The binder covered a mostly helical face of a Sel1 repeat family protein from Opitutae, where nonpolar side chains lay among charged and polar ones. The binder was a 125-residue nanobody. All structures were modelled, and computation rather than measurement decided whether an edit helped binding, hurt it or left it alone.

Target sequence: MFEEGKGVLQDYKQAAKWYTKAAEQEWDQDKIGDFYLEGKGVPQSYVKAHMWYNIRAANGWSDGESKRDNVAKKMTSDQIAEAQRMALEMVEANPKLMRD

Starting nanobody: QVQLQESGGGLVQAGGSLRLSCAASGGTGFSASMGWFRQAPGKEREFVAASRRSGGTTYYADSVRGRFTISRDNAKNTVYLEMNSLKPEDTAVYYCAALLAIDSRNYPNPVPAFWGQGTQVTVSS

In silico complex, binder last:
Amino acid sequence: MFEEGKGVLQDYKQAAKWYTKAAEQEWDQDKIGDFYLEGKGVPQSYVKAHMWYNIRAANGWSDGESKRDNVAKKMTSDQIAEAQRMALEMVEANPKLMRD
Amino acid sequence: QVQLQESGGGLVQAGGSLRLSCAASGGTGFSASMGWFRQAPGKEREFVAASRRSGGTTYYADSVRGRFTISRDNAKNTVYLEMNSLKPEDTAVYYCAALLAIDSRNYPNPVPAFWGQGTQVTVSS
């Protein structure tokens, strides 16, 4: 089950494929962010948590906005810029993550 | 990878107008929130204006509100900045920037993912 955080992903584009499939199967994008925020079955990462919360925020969800900005308080400007690039690249690689 | 290309900068007299353009490329179907920052000589880069990828919501720095208008052509992945009633203090290099989401929580200090090269705007008195 994806909540158990199976596997450590080596490649950002491969991560996009796996978490995109989970998102298409009713998994919430902020739940994936929560897994990274807490290190729940995956190595803890504020950058990846921020990326997933930001994708949810871009889909118009205010809880994504809140969670993104809360995690940003724990990040450097360079880490935030990295998470922003990852989010744009992930969405570019998989437009299905975005609602019209 | 996203690339941003600015155009439209130049020299203008105080009270005049300019229109800046920024075209984004580097992905099929890609759309980002896009906006403008500026940096005057000896000053920190500051936020000017931004437009969300969806819905048309816009954000402005207080110093330009009512004088500048940001608009967007999603079909061309292009954002425009109409600058009216220009003042000498608007003199700066203007940078186009992109990020996935801008909203009321990260305004006015969003952290962009990508930057353009900048275009010089000079307002003479």

Numbering runs sequentially along each chain, not by an antibody scheme, and every edit was to the nanobody. Its CDR3 loop made most of the initial contacts, with Leu100 resting against target Asn54, Ile55, Ala58, Ala87, Leu88 and Val91.

The first variant changed serine 31 to histidine in CDR1, and leucine 99 to isoleucine, alanine 101 to tyrosine and aspartate 103 to asparagine in CDR3. Ser31 and Leu99 had made little contact, and Ala101 had touched target Ala58. Asp103 had formed a salt bridge with target Arg68, close to the acidic Glu65 and Asp69. The predicted effect was positive, and this became the working design. Asn103 hydrogen-bonded to both acids, probably relieving repulsion. Tyr101 covered target Ala57 and Ala58 and hydrogen-bonded to Glu65 and, through its backbone, Arg68. His31 reached target Val91 and Met98, and Ile99 met target Gln84. No single edit could be credited.

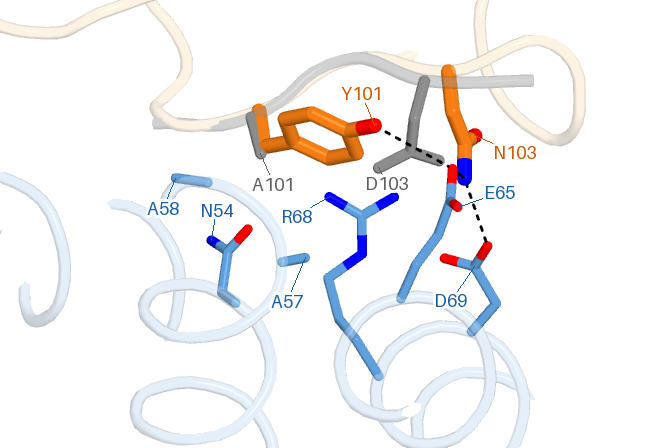
Alanine 101 to tyrosine and aspartate 103 to asparagine, with old side chains gray, new ones orange, and target residues including Ala58, Glu65 and Asp69 blue. In every panel, a dashed line is a polar contact in that particular model; the text counts only contacts that most of the models share.

Next came asparagine 103 to aspartate and arginine 105 to lysine, also in CDR3. Asn103 had bonded to the two target acids, and Arg105 had formed a salt bridge with target Asp69. The modelled interaction got weaker. Asp103 regained its bridge to target Arg68, but Lys105 made none, suggesting that a negative charge beside the acids cost more than it returned.

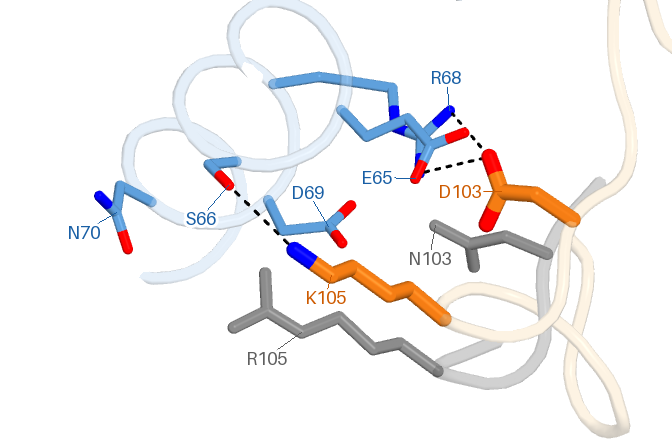
Asparagine 103 to aspartate and arginine 105 to lysine, beside target Glu65, Arg68 and Asp69.

Another variant combined histidine 31 to arginine, isoleucine 99 to threonine, tyrosine 101 to alanine and asparagine 106 to aspartate. The first three had touched the target around Met98, Gln84 and Ala58 respectively, while Asn106 had grazed target Arg68. The modelled interface deteriorated sharply. No reliable pose emerged, so contacts could not explain why.

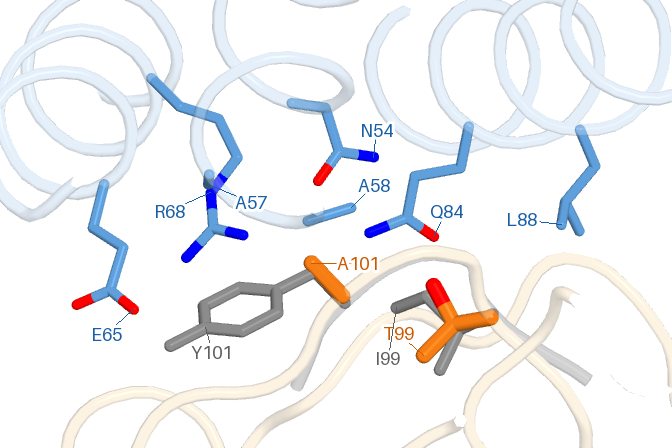
Tyrosine 101 to alanine and isoleucine 99 to threonine, with target Ala58, Glu65 and Gln84.

Changing tyrosine 101 to alanine and asparagine 103 to aspartate reverted two residues that had hydrogen-bonded to target Glu65. This was predicted to be deleterious. Ala101 still touched target Ala57 and Ala58 but made no hydrogen bonds, and Asp103 again faced a like charge. At least one of the earlier edits at these positions therefore seemed to matter.

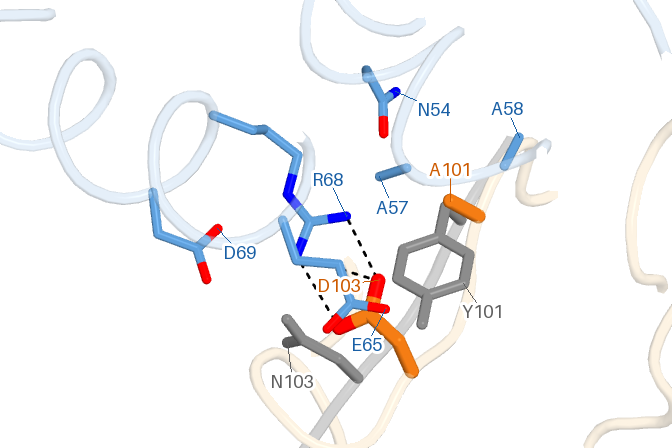
Tyrosine 101 to alanine and asparagine 103 to aspartate, near target Ala57, Ala58, Glu65 and Arg68.

Glycine 27 to glutamate, in CDR1, was paired with arginine 105 to histidine. Gly27 had only brushed target Glu92, whereas Arg105 had held the salt bridge to target Asp69. The modelled interface improved, and both edits entered the working design. Glu27 lay against target Val91, Glu92 and Pro95, and His105 hydrogen-bonded to target Asp69. Binder Val2 and Thr28 also engaged target Glu92, so a broader footprint may have outweighed the lost bridge.

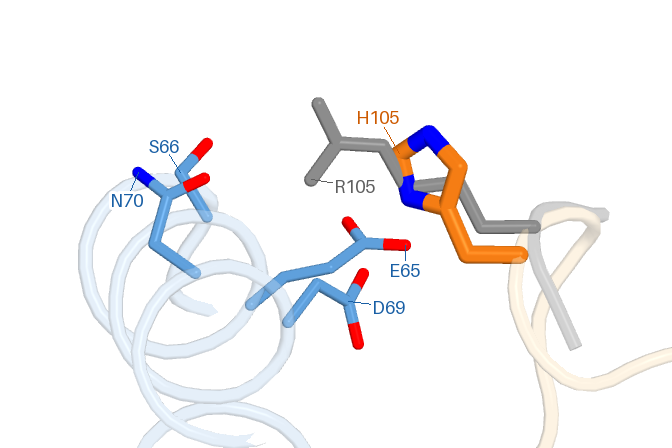
Arginine 105 to histidine, beside target Glu65 and Asp69.

The following variant carried histidine 31 to aspartate, asparagine 103 to leucine and, in CDR2, arginine 52 to serine and arginine 53 to lysine. His31 had touched target Met98, Asn103 had by now bonded to target Glu65, Arg68 and Asp69, and the arginines had skimmed target Glu65 and Asp100. The predicted effect was strongly negative, with no dependable pose. Leucine's inability to make side-chain hydrogen bonds was one possible cause.

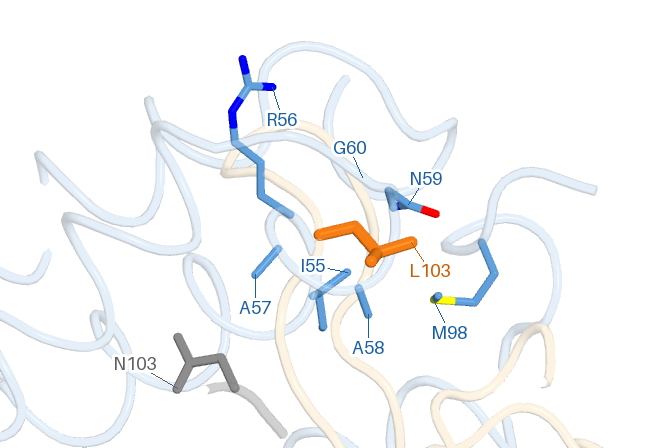
Asparagine 103 to leucine, superimposed on the earlier design's pose, with target Ala57, Ala58 and Met98.

Arginine 53 to serine, isoleucine 99 to serine, tyrosine 101 to asparagine and phenylalanine 114 to tyrosine were tried together. Arg53 had been peripheral, Ile99 had met target Gln84, and Tyr101 had spanned target Ala57, Ala58 and Glu65. Phe114, in CDR3, had leaned on target Arg85, Leu88 and Glu89. The modelled interaction got much weaker. Ser99 hydrogen-bonded to target Gln84, but Asn101 kept only target Ala58 and Tyr114 lost target Glu89. Reduced packing was a plausible reason.

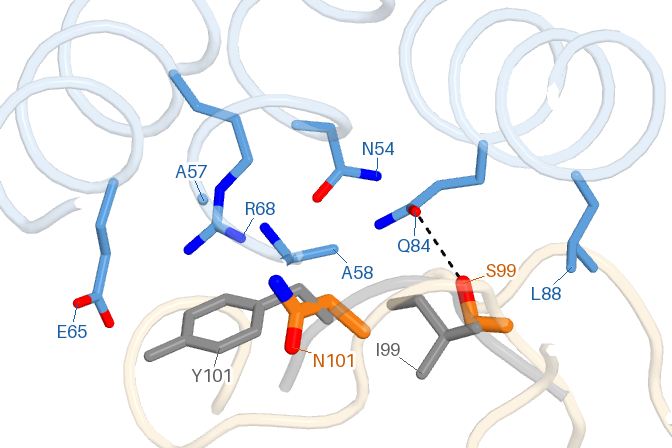
Tyrosine 101 to asparagine and isoleucine 99 to serine, with target Ala58, Glu65 and Gln84.

Leucine 100 to proline and phenylalanine 114 to tryptophan replaced two residues that had shared target Leu88 in the nonpolar patch. The pair was predicted to be highly deleterious, and the nanobody could not be placed confidently. Proline restricts the backbone and lacks leucine's reach, which may have disrupted the loop, though the bulkier tryptophan could also have contributed.

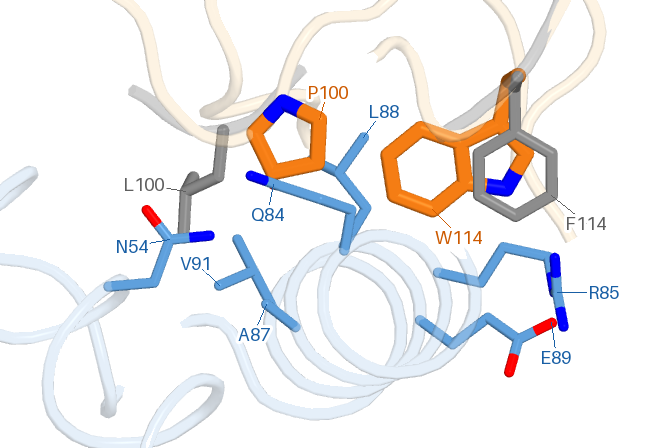
Leucine 100 to proline and phenylalanine 114 to tryptophan, overlaid on the earlier pose near target Arg85, Leu88 and Val91.

Then came glutamate 27 to glycine, histidine 105 to lysine, asparagine 106 to tyrosine and valine 111 to glycine. Glu27 had covered target Val91, Glu92 and Pro95, and His105 had bonded to target Asp69. Asn106 had made only glancing contacts, while Val111 in CDR3 had sat on target Ile80 and Ala81. The modelled interface deteriorated greatly. None of the new residues held a steady contact, which probably loosened several edges of the site at once.

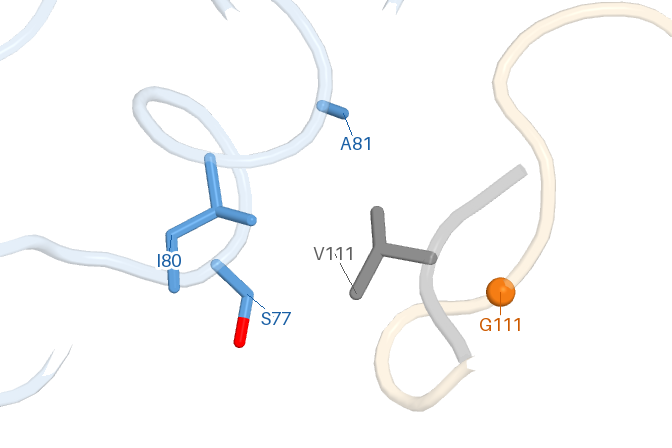
Valine 111 to glycine, opposite target Ser77, Ile80 and Ala81.

Glycine 26 to serine accompanied leucine 100 to tryptophan. Gly26 in CDR1 had hardly reached target Glu92, while Leu100 had occupied the nonpolar patch. A large negative effect was predicted, without a trustworthy pose. Tryptophan may have been too large for a space that suited leucine, although that edit was not isolated.

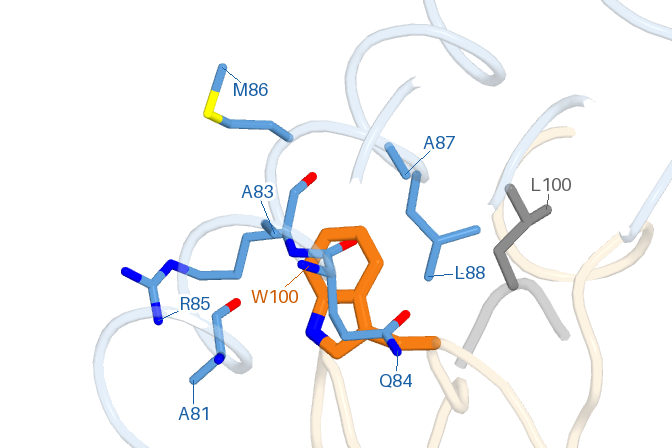
Leucine 100 to tryptophan, placed on the earlier pose, with target Gln84, Ala87 and Leu88.

A further variant changed glycine 26 to leucine, tyrosine 101 to phenylalanine, valine 111 to phenylalanine and alanine 113 to glycine. The first three had lain by target Glu92, Ala58 and Ile80 respectively, and Ala113 in CDR3 against target Gln84, Arg85 and Leu88. The set was predicted to be roughly neutral and was not kept. Phe101 preserved tyrosine's contacts, suggesting that the ring mattered more than the hydroxyl. Leu26 met target Glu92, Phe111 touched target Ser77 and Ile80, and Gly113 made little contact. Gains and losses may have cancelled.

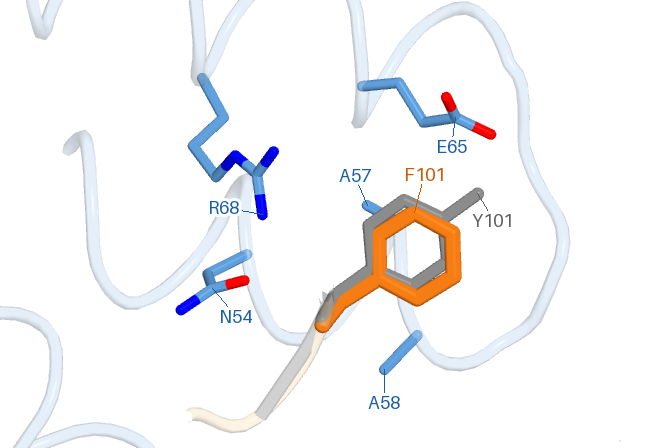
Tyrosine 101 to phenylalanine, against target Ala57, Ala58 and Glu65.

Histidine 31 to tyrosine, isoleucine 99 to glycine, tyrosine 101 to arginine and phenylalanine 114 to arginine followed. The old residues' target partners had included Met98, Gln84, Ala58 and Leu88, respectively. The modelled interaction became far weaker. No pose was reliable, but exchanging two aromatic rings for charged chains may have spoiled nonpolar packing.

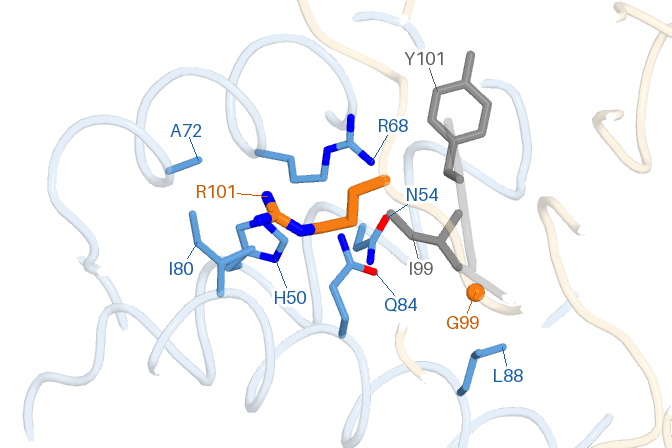
Tyrosine 101 to arginine and isoleucine 99 to glycine, overlaid on the earlier pose with target Asn54, Arg68 and Gln84.

Alanine 113 to glycine was then tested alone, removing the methyl group of a residue that had touched target Gln84, Arg85 and Leu88. It was predicted to be beneficial and joined the working design. Gly113 only skimmed the surface, but backbone hydrogen bonds appeared from binder Leu100 to target Gln84 and from binder Glu27 to target Glu92. The smaller, more flexible residue probably let other parts of the binder settle better.

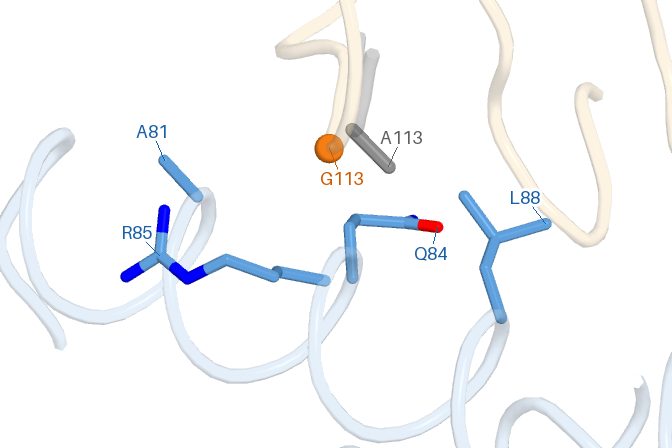
Alanine 113 to glycine, beside target Ala81, Gln84, Arg85 and Leu88.

Another single edit, tyrosine 101 to arginine, replaced the ring lying over target Ala57, Ala58 and Glu65. The predicted effect was strongly negative, and no convincing pose remained. Although arginine could in principle pair with the nearby acids, this spot appeared to prefer an aromatic ring.

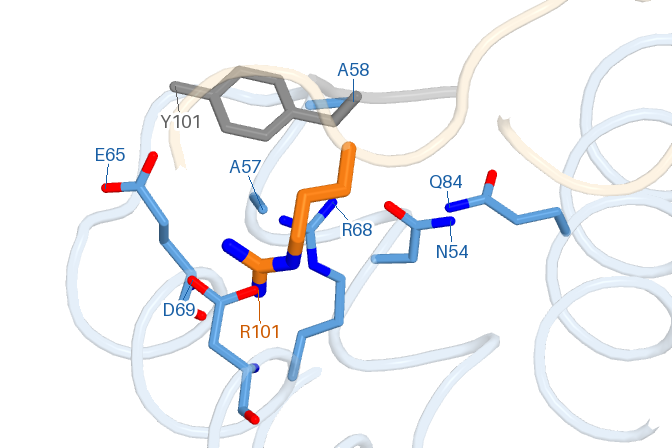
Tyrosine 101 to arginine, superimposed on the earlier pose near target Ala57, Ala58, Glu65 and Arg68.

Asparagine 103 to threonine, histidine 105 to phenylalanine, asparagine 106 to arginine and valine 111 to leucine came as a group. Asn103 had bonded to the target's charged cluster, with His105 against target Asp69, Asn106 grazing target Arg68 and Val111 on target Ile80 and Ala81. The modelled interface deteriorated severely. Disrupted hydrogen bonding was a possibility, but the pose was too uncertain to tell.

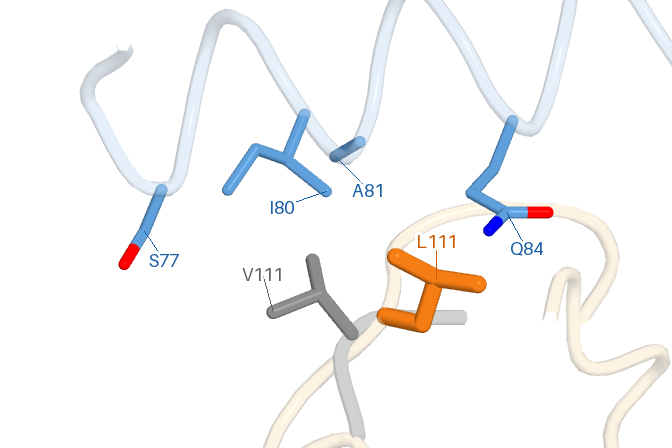
Valine 111 to leucine, placed on the earlier pose by target Ser77, Ile80 and Ala81.

Valine 111 to methionine altered only the residue on target Ile80 and Ala81. The modelled interaction weakened. Met111 touched target Ser77 and Ile80, and binder Leu100 lost its backbone bond to target Gln84. The longer chain may have nudged the loop, although phenylalanine here had been tolerated alongside other edits.

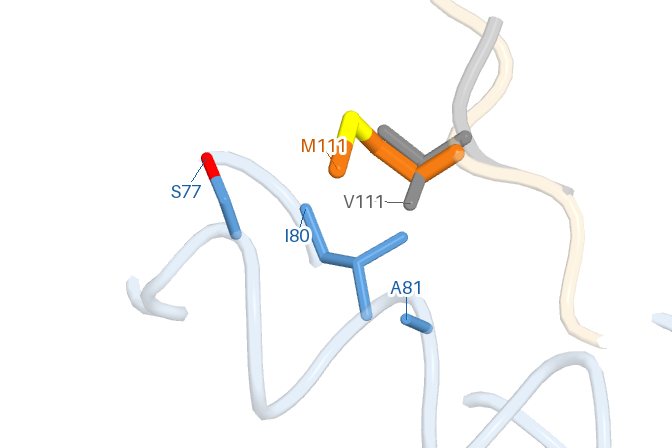
Valine 111 to methionine, with target Ser77, Ile80 and Ala81.

Arginine 53 to serine was combined with tyrosine 101 to glycine, asparagine 103 to aspartate and valine 111 to phenylalanine. Arg53 had by then hydrogen-bonded to the backbone of target Arg99, Tyr101 and Asn103 had both engaged target Glu65, and Val111 had rested on target Ile80 and Ala81. The combination was predicted to be very deleterious. Ser53 lost contact, Gly101 kept only its backbone bond, and Phe111 traded target Ala81 for Ser77. Asp103 bridged to target Arg68 but sat near both acids, so repulsion and lost packing probably acted together.

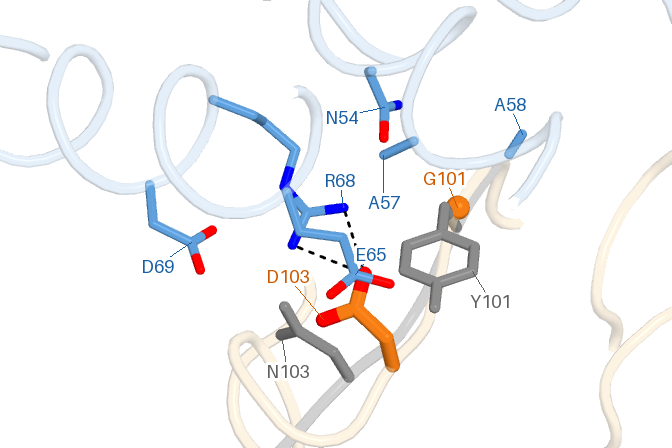
Tyrosine 101 to glycine and asparagine 103 to aspartate, near target Ala58, Glu65, Arg68 and Asp69.

The best design overall carried glycine 27 to glutamate, serine 31 to histidine, leucine 99 to isoleucine, alanine 101 to tyrosine, aspartate 103 to asparagine, arginine 105 to histidine and alanine 113 to glycine. Its interface was modelled with confidence and was greatly improved over the start.

Final nanobody: QVQLQESGGGLVQAGGSLRLSCAASGETGFHASMGWFRQAPGKEREFVAASRRSGGTTYYADSVRGRFTISRDNAKNTVYLEMNSLKPEDTAVYYCAAILYINSHNYPNPVPGFWGQGTQVTVSS

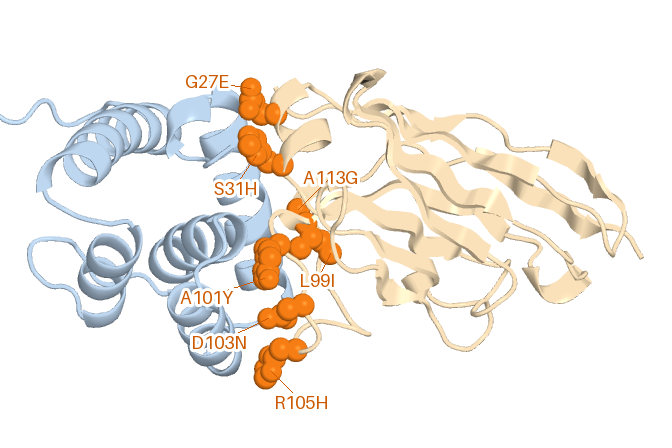
The whole final complex, with the target pale blue, the binder pale orange and side chains that differ from the start as orange spheres.

Against this target, the predictions favored a binder centred on CDR3, with leucine at 100 on the nonpolar patch, an aromatic ring at 101 over target Ala57 and Ala58, and a neutral amide at 103 bonding to target Glu65, Arg68 and Asp69. Around that core they favored compact Val111 and Gly113, each supported by a single-edit comparison. Binder Glu27 by target Glu92, His31 on target Met98, His105 on target Asp69 and Phe114 on target Leu88 extended the interface, but were tested only in combinations. The predictions argued against arginine at 101 and methionine at 111 and, less directly, against small residues at 101, an acid at 103, and proline or tryptophan at 100.